Minibinder variants against a STAS/SEC14 domain-containing protein

Target, an archaeal STAS/SEC14 domain-containing protein: MKWVMHSNKKILYQDYTNLNGDKIAELIPIFTYLKLQYKEIDRLQLLNFTNSYGTKPALNALSEAARVTKHLYTKTAVLGMTGVKKILLNMLNRITSIGAKAFATEEKAKNWLIS

Starting binder: QIDKDLDKKLKKEMKKLLDEFFSGYSKKTIDKLADVIVDNVEVIGKEFGDFEDDEDDETVLQTLAKLMKKLRKNPNSPVFKKLMAIIAAD

The predicted pose of the binder on its target:
């Protein structure tokens, strides 16, 4: 997990690429702990799920992280939302009200985050 | 451990999507289809999760249609067989 700059704005990048859902479920609490240590408000985040797949533990961890950190972020963009992951994203957005938006490319996602 | 409250919320949202997608089926049938899909989300994600024709602007209903098409191409899949048995019982 790292801060990246796009047109003078900070975006928190979270790399979940090439992971099964159990590994995603392990990482989310660690990243959530670190997110709560940062002092920034009105943050922008980008989550990358390319070549990863969802499990119920991963969905539960994502839902809990959203509940705990939602107030810290104004926009959430996601990458790698292919196939069934788009359906899961739609349902999770309705449950958590996080309003995450899917993009095919990192450049499109970053442009939307700063717009 | 999955949150039991989350599981209920996922099934509720899936029922809404399937009710729109499978017009003309009973509520009981839609409820059963939603249960099977949510209970098997891991298998679906591993085995049927990638679509070669994914597009940025596609709706969730268009995505669901692609999932159903991919499941239908795999008639020996336990998930597909469960879904077909429910549809046939309607």
């Amino acid at each position: 997990m790292k801060w990246v700059m796009h047109s003078n704005k900070k975006i928190l990048y979270q790399d979940y690429t090439n992971l099964n859902g159990d590994k995603i479920a392990e990482l989310i609490p660690i990243f959530t702990y670190l997110k709560l240590q940062y002092k920034e408000i009105d943050r922008l985040q980008l989550l990358n799920f390319t070549n990863s797949y969802g499990t119920k533990p991963a969905l539960n961890a994502l839902s809990e992280a959203a509940r705990v950190t939602k107030h810290l972020y104004t926009k959430t963009a996601v990458l790698g939302m292919t196939g069934v992951k788009k359906i899961l994203l739609n349902m999770l957005n309705r449950i958590t009200s996080i309003g995450a938006k899917a993009f095919a490319t990192e450049e499109k996602a970053k442009n939307w985050l700063i717009s | 451990q999955i949150d039991k409250d989350l599981d209920k919320k996922l099934k509720k949202e899936m029922k809404k999507l399937l009710d729109e997608f499978f017009s003309g089926y009973s509520k009981k049938t839609i409820d059963k289809l939603a249960d099977v899909i949510v209970d098997n989300v891991e298998v679906i994600g591993k085995e049927f999760g990638d679509f070669e024709d994914d597009e940025d602007d596609e709706t969730v209903l268009q995505t669901l249609a692609k999932l159903m098409k991919k499941l239908r191409k795999n008639p020996n899949s336990p998930v597909f067989k469960k879904l077909m048995a429910i549809i046939a019982a309607d």

All structures and binding outcomes described here are computed predictions, not measurements.

Variant 1. K9E, in the binder's first helix, ranks lower than the starting design, which remains the reference. Both lysine and glutamate lie against target I95, so the local contact does not explain the drop. Farther away, binder E58 loses its salt bridge to target K86, though any link to the charge reversal is unclear.

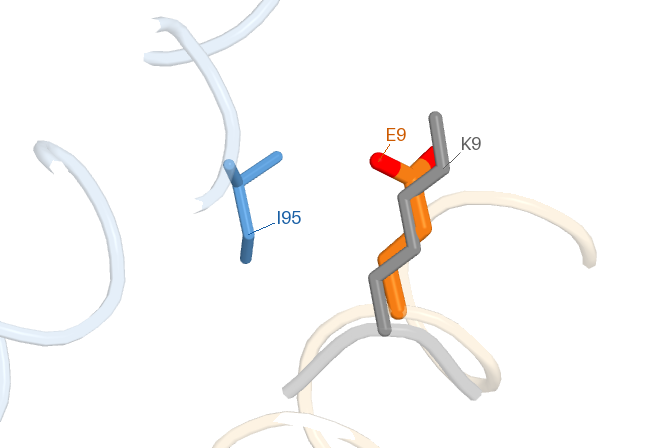
K9E beside target I95, with the old side chain in gray, the new one in orange and the target in blue. The close-ups each come from a single predicted structure, whose polar contacts are dashed; some don't hold up in repeat predictions, and the text doesn't count them.

Variant 2. G45D, in helix 2, is predicted to bind more tightly and becomes the reference. The glycine only grazes target Y53 and V84. Aspartate rests against both, hydrogen-bonds to the backbone of target G54 and forms a salt bridge with target K85. Filling this gap with a carboxylate appears to outweigh two costs: binder G49 loses its backbone hydrogen bond to target V84, and binder D3 now sits near the like charge of target E64.

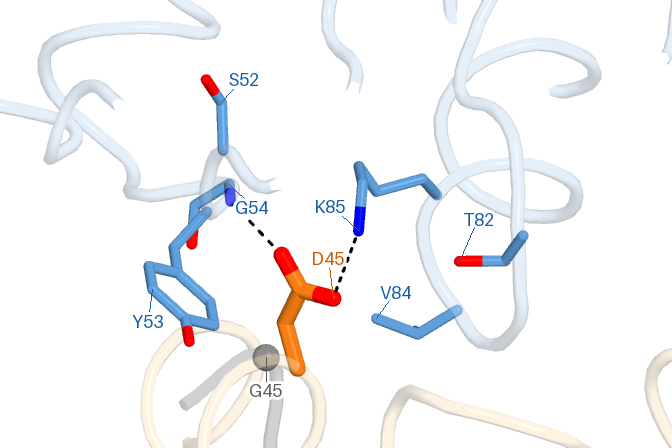
G45D among target Y53, G54, V84 and K85.

Variant 3. E42R, also in helix 2, is predicted to destabilize the complex and is dropped. Arginine keeps the glutamate's contact with target T55. Elsewhere, binder T63 reaches target G83, while binder E58 loses its bridge to target K86. A positive charge may be unwelcome on a target face that already carries K56 and K85.

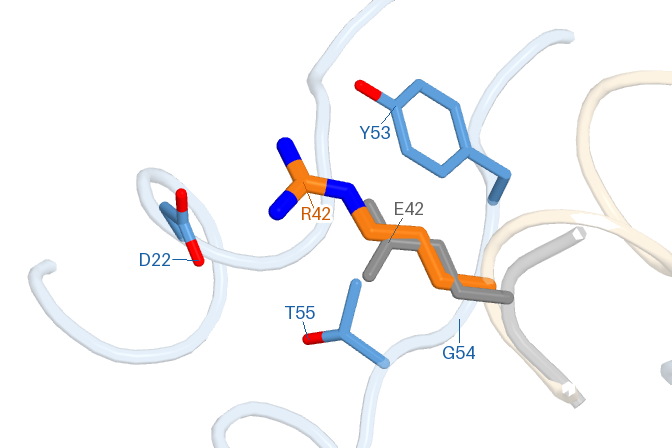
E42R with target D22, Y53, G54 and T55.

Variant 4. F51Y/T63V/L67H ranks far lower, and the reference stands. In the loop after helix 2, residue 51 shifts from target G83 to T82. In helix 3, V63 keeps the threonine's contacts with target K86 and I87 and adds G83. L67 lightly touches target V84 and I87, whereas histidine meets G83 and hydrogen-bonds to the V84 backbone. A polar ring may suit this nonpolar spot poorly, but the swaps cannot be judged separately.

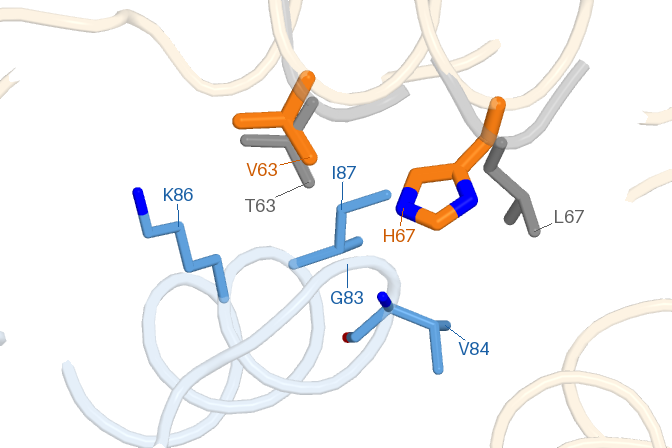
T63V and L67H with target G83, V84, K86 and I87.

Variant 5. Q1N/D50E leaves the ranking about where it is, and neither swap is kept. At the binder's N-terminus, the shorter asparagine gives up a faint contact with target P57. In the loop after helix 2, D50 has no lasting partner on the target, and the longer glutamate only brushes target T82.

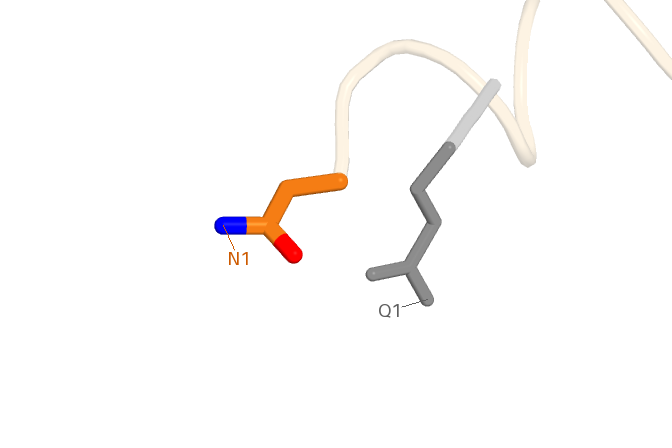
Q1N, with the old binder laid onto the new pose and no target residue close enough to draw.

Variant 6. I2M/L10E/D56R is predicted to bind far more weakly and is discarded. In the reference, I2 near the N-terminus touches target K56, and L10 in helix 1 lies against target M91 and I95. Loop residue D56 hydrogen-bonds to the backbone of target A104 and pairs with target K108. The variant cannot be placed reliably on the target, so its contacts are unknown. A charge on the hydrophobic patch and an arginine facing a lysine are both plausible causes, but neither is isolated.

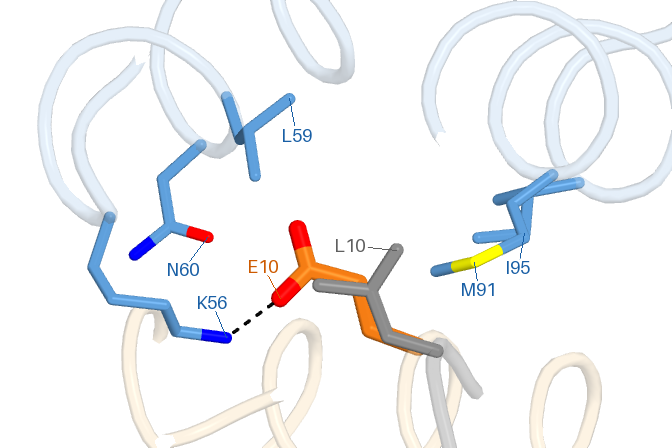
L10E with target K56, L59, N60, M91 and I95.

Variant 7. With D3E/E13P/E55D, the design ranks lower, so the reference is unchanged. Near the N-terminus, E3 touches target K56, whereas D3 sits near target E64. Loop residue 55 keeps its backbone hydrogen bond to target K86. Proline at 13 still meets target M91 and R94 but loses the I95 contact and the salt bridge to R94, and it may strain helix 1. Binder D39 also loses its bridge to target K56, so the drop has several possible sources.

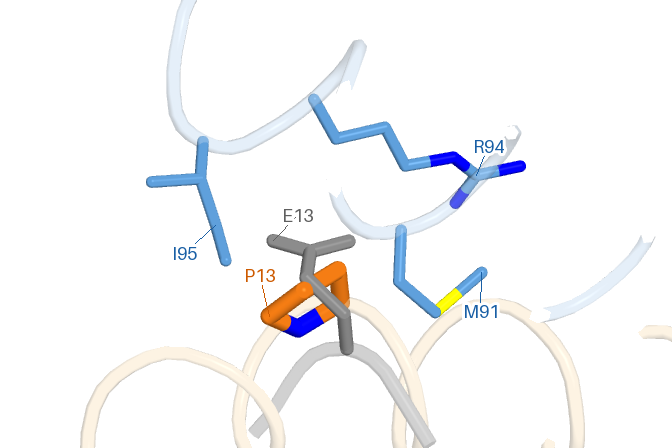
E13P facing target M91, R94 and I95.

Variant 8. V60P, in helix 3, makes no clear difference to predicted binding and is not adopted. Valine touches target I87 and N90, while proline touches only N90. The I87 contact seems dispensable here, perhaps because binder T63 and L64 also cover that residue.

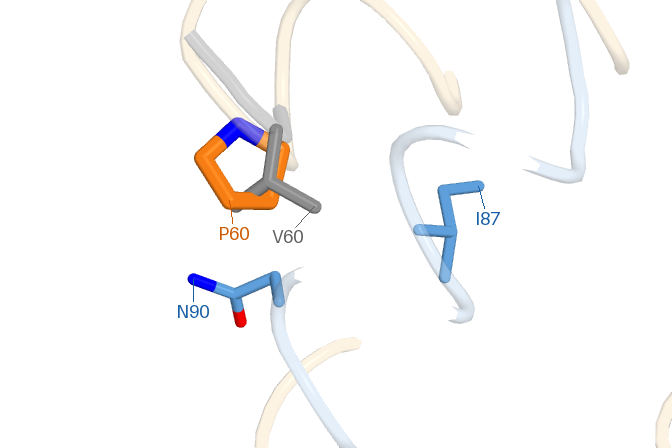
V60P beside target I87 and N90.

Variant 9. I37F, in helix 2, ranks level with the reference, which stays. Neither side chain makes lasting contact with the target, consistent with the flat result. Binder L6 loses its contact with target S63, and binder D3 is no longer close to target E64.

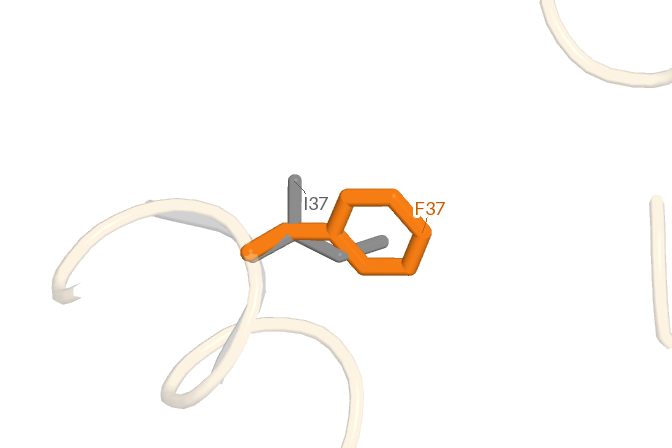
I37F, with no target residue near enough to draw.

Variant 10. Q1N alone is predicted to bind about as tightly as the reference and is left behind. As in variant 5, shortening the side chain removes a glancing contact with target P57, which appears to contribute little.

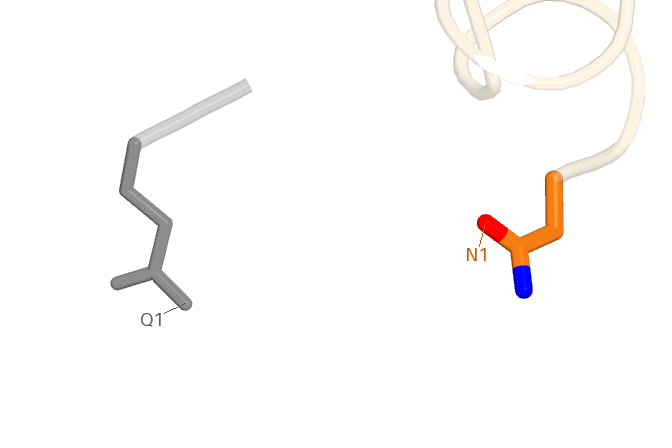
Q1N, with the old binder overlaid on the new pose and no target residue within drawing range.

Variant 11. L6F/I37F is predicted to stabilize the complex, and both swaps join G45D in the reference. In helix 1, phenylalanine keeps the leucine's contacts with target L59, N60 and S63 and extends to L92. F37 still has no steady target partner. Since I37F alone is neutral, the larger hydrophobic ring at 6 is the likely source of the gain, although the two swaps could cooperate. Binder E42 and K46 also gain contacts with target Y53, while the loop after helix 2 loses polar links to target K86 and A104.

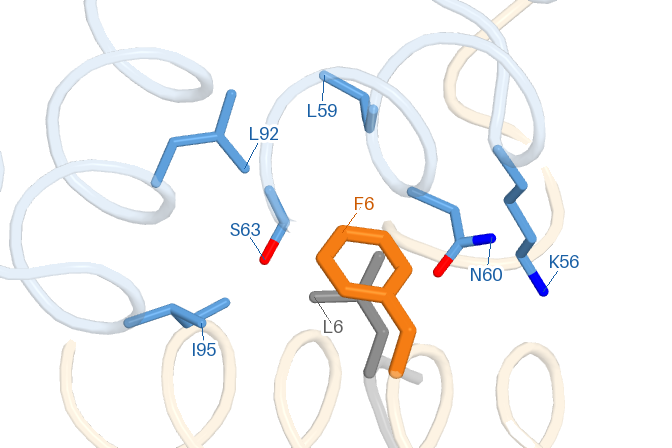
L6F among target L59, N60, S63, L92 and I95.

Variant 12. D50E ranks higher and is carried forward. Where aspartate has no stable contact, glutamate, longer by one methylene, hydrogen-bonds to target T82 and forms a salt bridge with target K85. In the same loop, binder D54 engages target T82, G83 and K86, although some contacts go, including the hydrogen bond from binder K46 to target Y53. The same swap brings no gain in variant 5, so the extra reach seems to pay off only in some backgrounds, here one containing L6F/I37F.

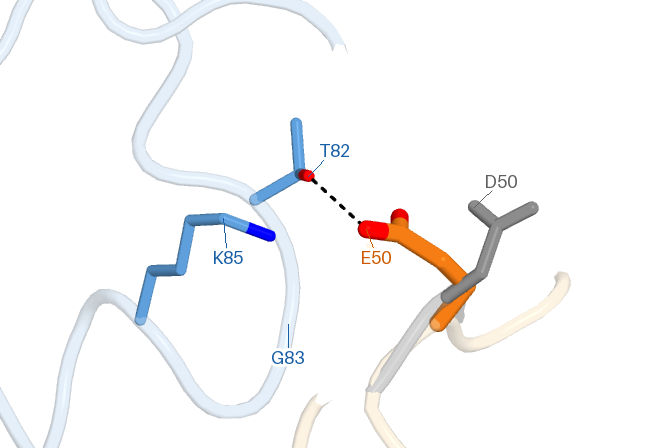
D50E with target T82, G83 and K85.

Variant 13. V41I, in helix 2, has little effect on the predicted stability of the complex and is not retained. Valine rests on target L88, and isoleucine reaches target L59 as well. There seems to be room for the extra methyl group, but no clear reward for it.

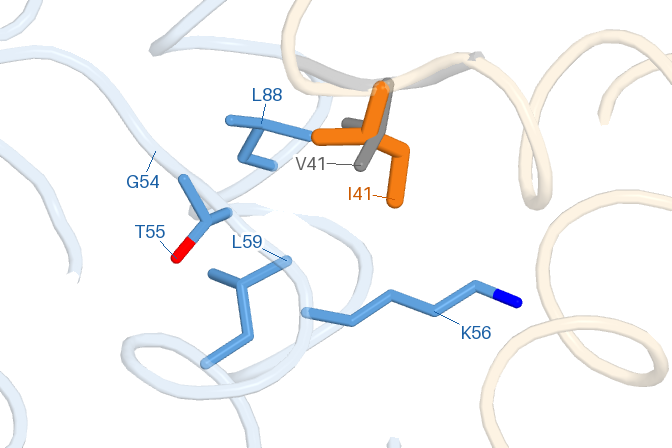
V41I with target T55, K56, L59 and L88.

Variant 14. V60P, now on the updated reference, again ranks about the same and is set aside. Proline keeps target N90 and gives up I87, as before. Among other shifts, binder L17 picks up target I87 and binder V38 meets target K56, which may offset the loss.

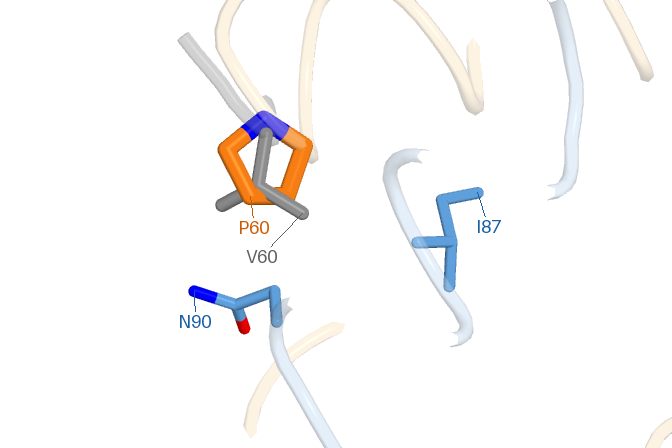
V60P next to target I87 and N90.

Variant 15. I2V/L17I/T63V is predicted to bind more tightly, and all three swaps enter the reference. V2 keeps the isoleucine's contacts with target K56 and P57 and adds N60. In helix 1, residue 17 trades a marginal contact with target I87 for a firmer one with M91. V63, with a methyl in place of the threonine hydroxyl, touches target K86 as well as I87. Binder E13 also regains its salt bridge to target R94. A closer nonpolar fit is a reasonable explanation, but no single swap can be credited. T63V is at least tolerated here, which points suspicion in variant 4 toward F51Y or L67H.

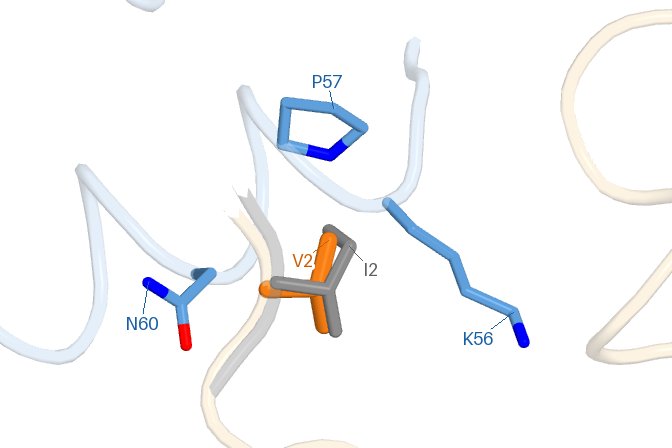
I2V with target K56, P57 and N60.

Variant 16. E42D/E55K ranks neither higher nor lower, and the reference holds. The shorter aspartate at 42 keeps target T55 but loses Y53. Residue 55 hydrogen-bonds to target K86 through its own backbone before and after, which may be why it tolerates a charge reversal.

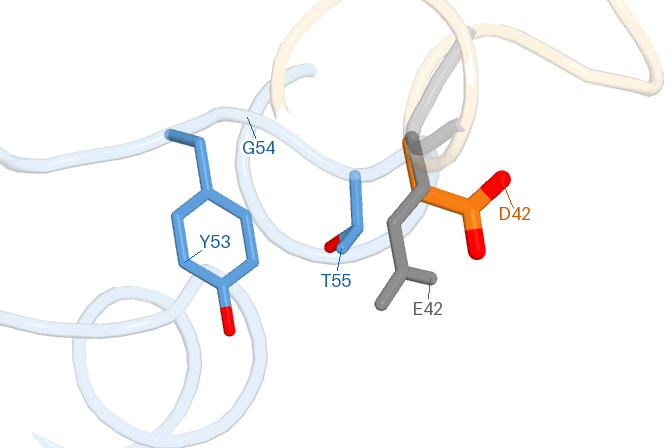
E42D beside target Y53, G54 and T55.

Variant 17. With D56E, predicted binding is essentially unchanged, and the swap is not kept. In this reference, the loop aspartate only skims target K86 and A104. Glutamate settles against A104 and hydrogen-bonds to its backbone. The added contacts bring no evident benefit, possibly because ordering a longer side chain has its own cost.

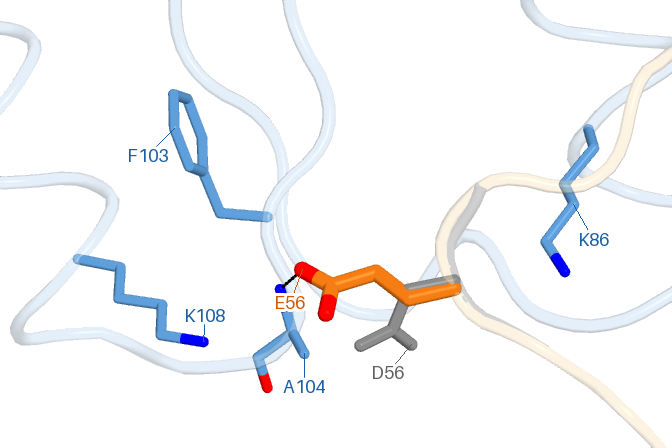
D56E with target K86, F103, A104 and K108.

Variant 18. V41I, repeated on the current reference, again ranks alongside it and is not adopted. Valine touches target T55 and L88, while isoleucine touches L59 and L88. Either branched side chain appears adequate to cover target L88.

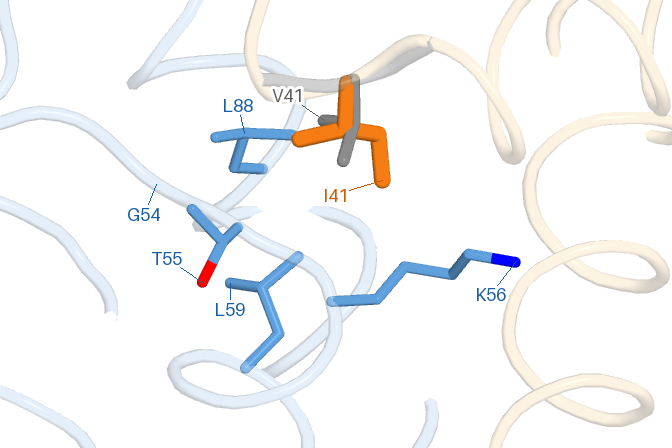
V41I among target G54, T55, K56, L59 and L88.

Variant 19. L64M, in helix 3, is predicted neither to stabilize nor to destabilize the complex appreciably, so leucine stays. Both hydrophobic side chains lie against target I87. Binder E13 loses its bridge to target R94, while binder K11 is no longer near the like charge of target K56, and these changes may cancel.

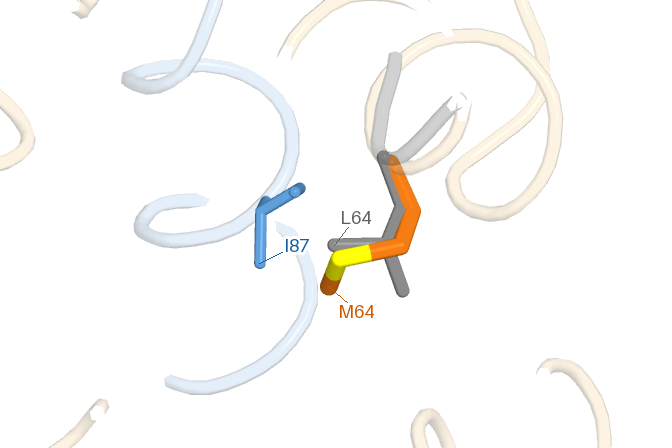
L64M beside target I87.

The best design is variant 15, which carries I2V/L6F/L17I/I37F/G45D/D50E/T63V. It ranks far higher than the start, and its interface is predicted with confidence.

Final binder: QVDKDFDKKLKKEMKKILDEFFSGYSKKTIDKLADVFVDNVEVIDKEFGEFEDDEDDETVLQVLAKLMKKLRKNPNSPVFKKLMAIIAAD

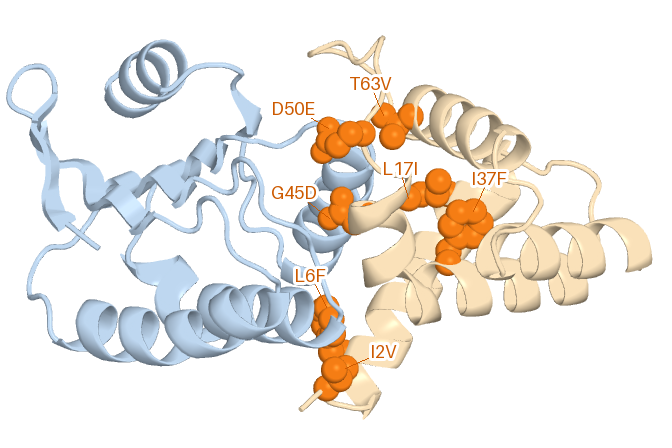
The whole final complex, with the target in pale blue, the binder in pale orange and side chains that differ from the start as orange spheres.

Against this target, the predictions favor nonpolar side chains over its hydrophobic helical surface. Binder position 6 suits a large ring that spans target L59, L92 and I95. Binder L10, M14 and I17 gather around target M91, with V2 against target K56, P57 and N60. Binder V41, I44, V63, L64 and L67 cover target V84, I87 and L88. Medium-sized hydrophobic residues seem sufficient there, as isoleucine at 41 and methionine at 64 change little.

Around that surface, the predictions favor acids that can reach the target's basic residues. The clearest cases, each supported by a single swap, are aspartate at 45 and, in the background carrying F6 and F37, glutamate at 50. Both pair with target K85 and add a hydrogen bond nearby. In the final model, binder D7 and D39 also pair with target K56, binder E13 with target R94, and binder D54 and E58 with target K86. Binder positions 1, 37, 55 and 60 appear more forgiving.

The predictions disfavor the charge reversals K9E and E42R. With less certainty, because they are seen only in combinations, they also argue against an acid at binder position 10, proline at 13, arginine at 56, and tyrosine at 51 or histidine at 67.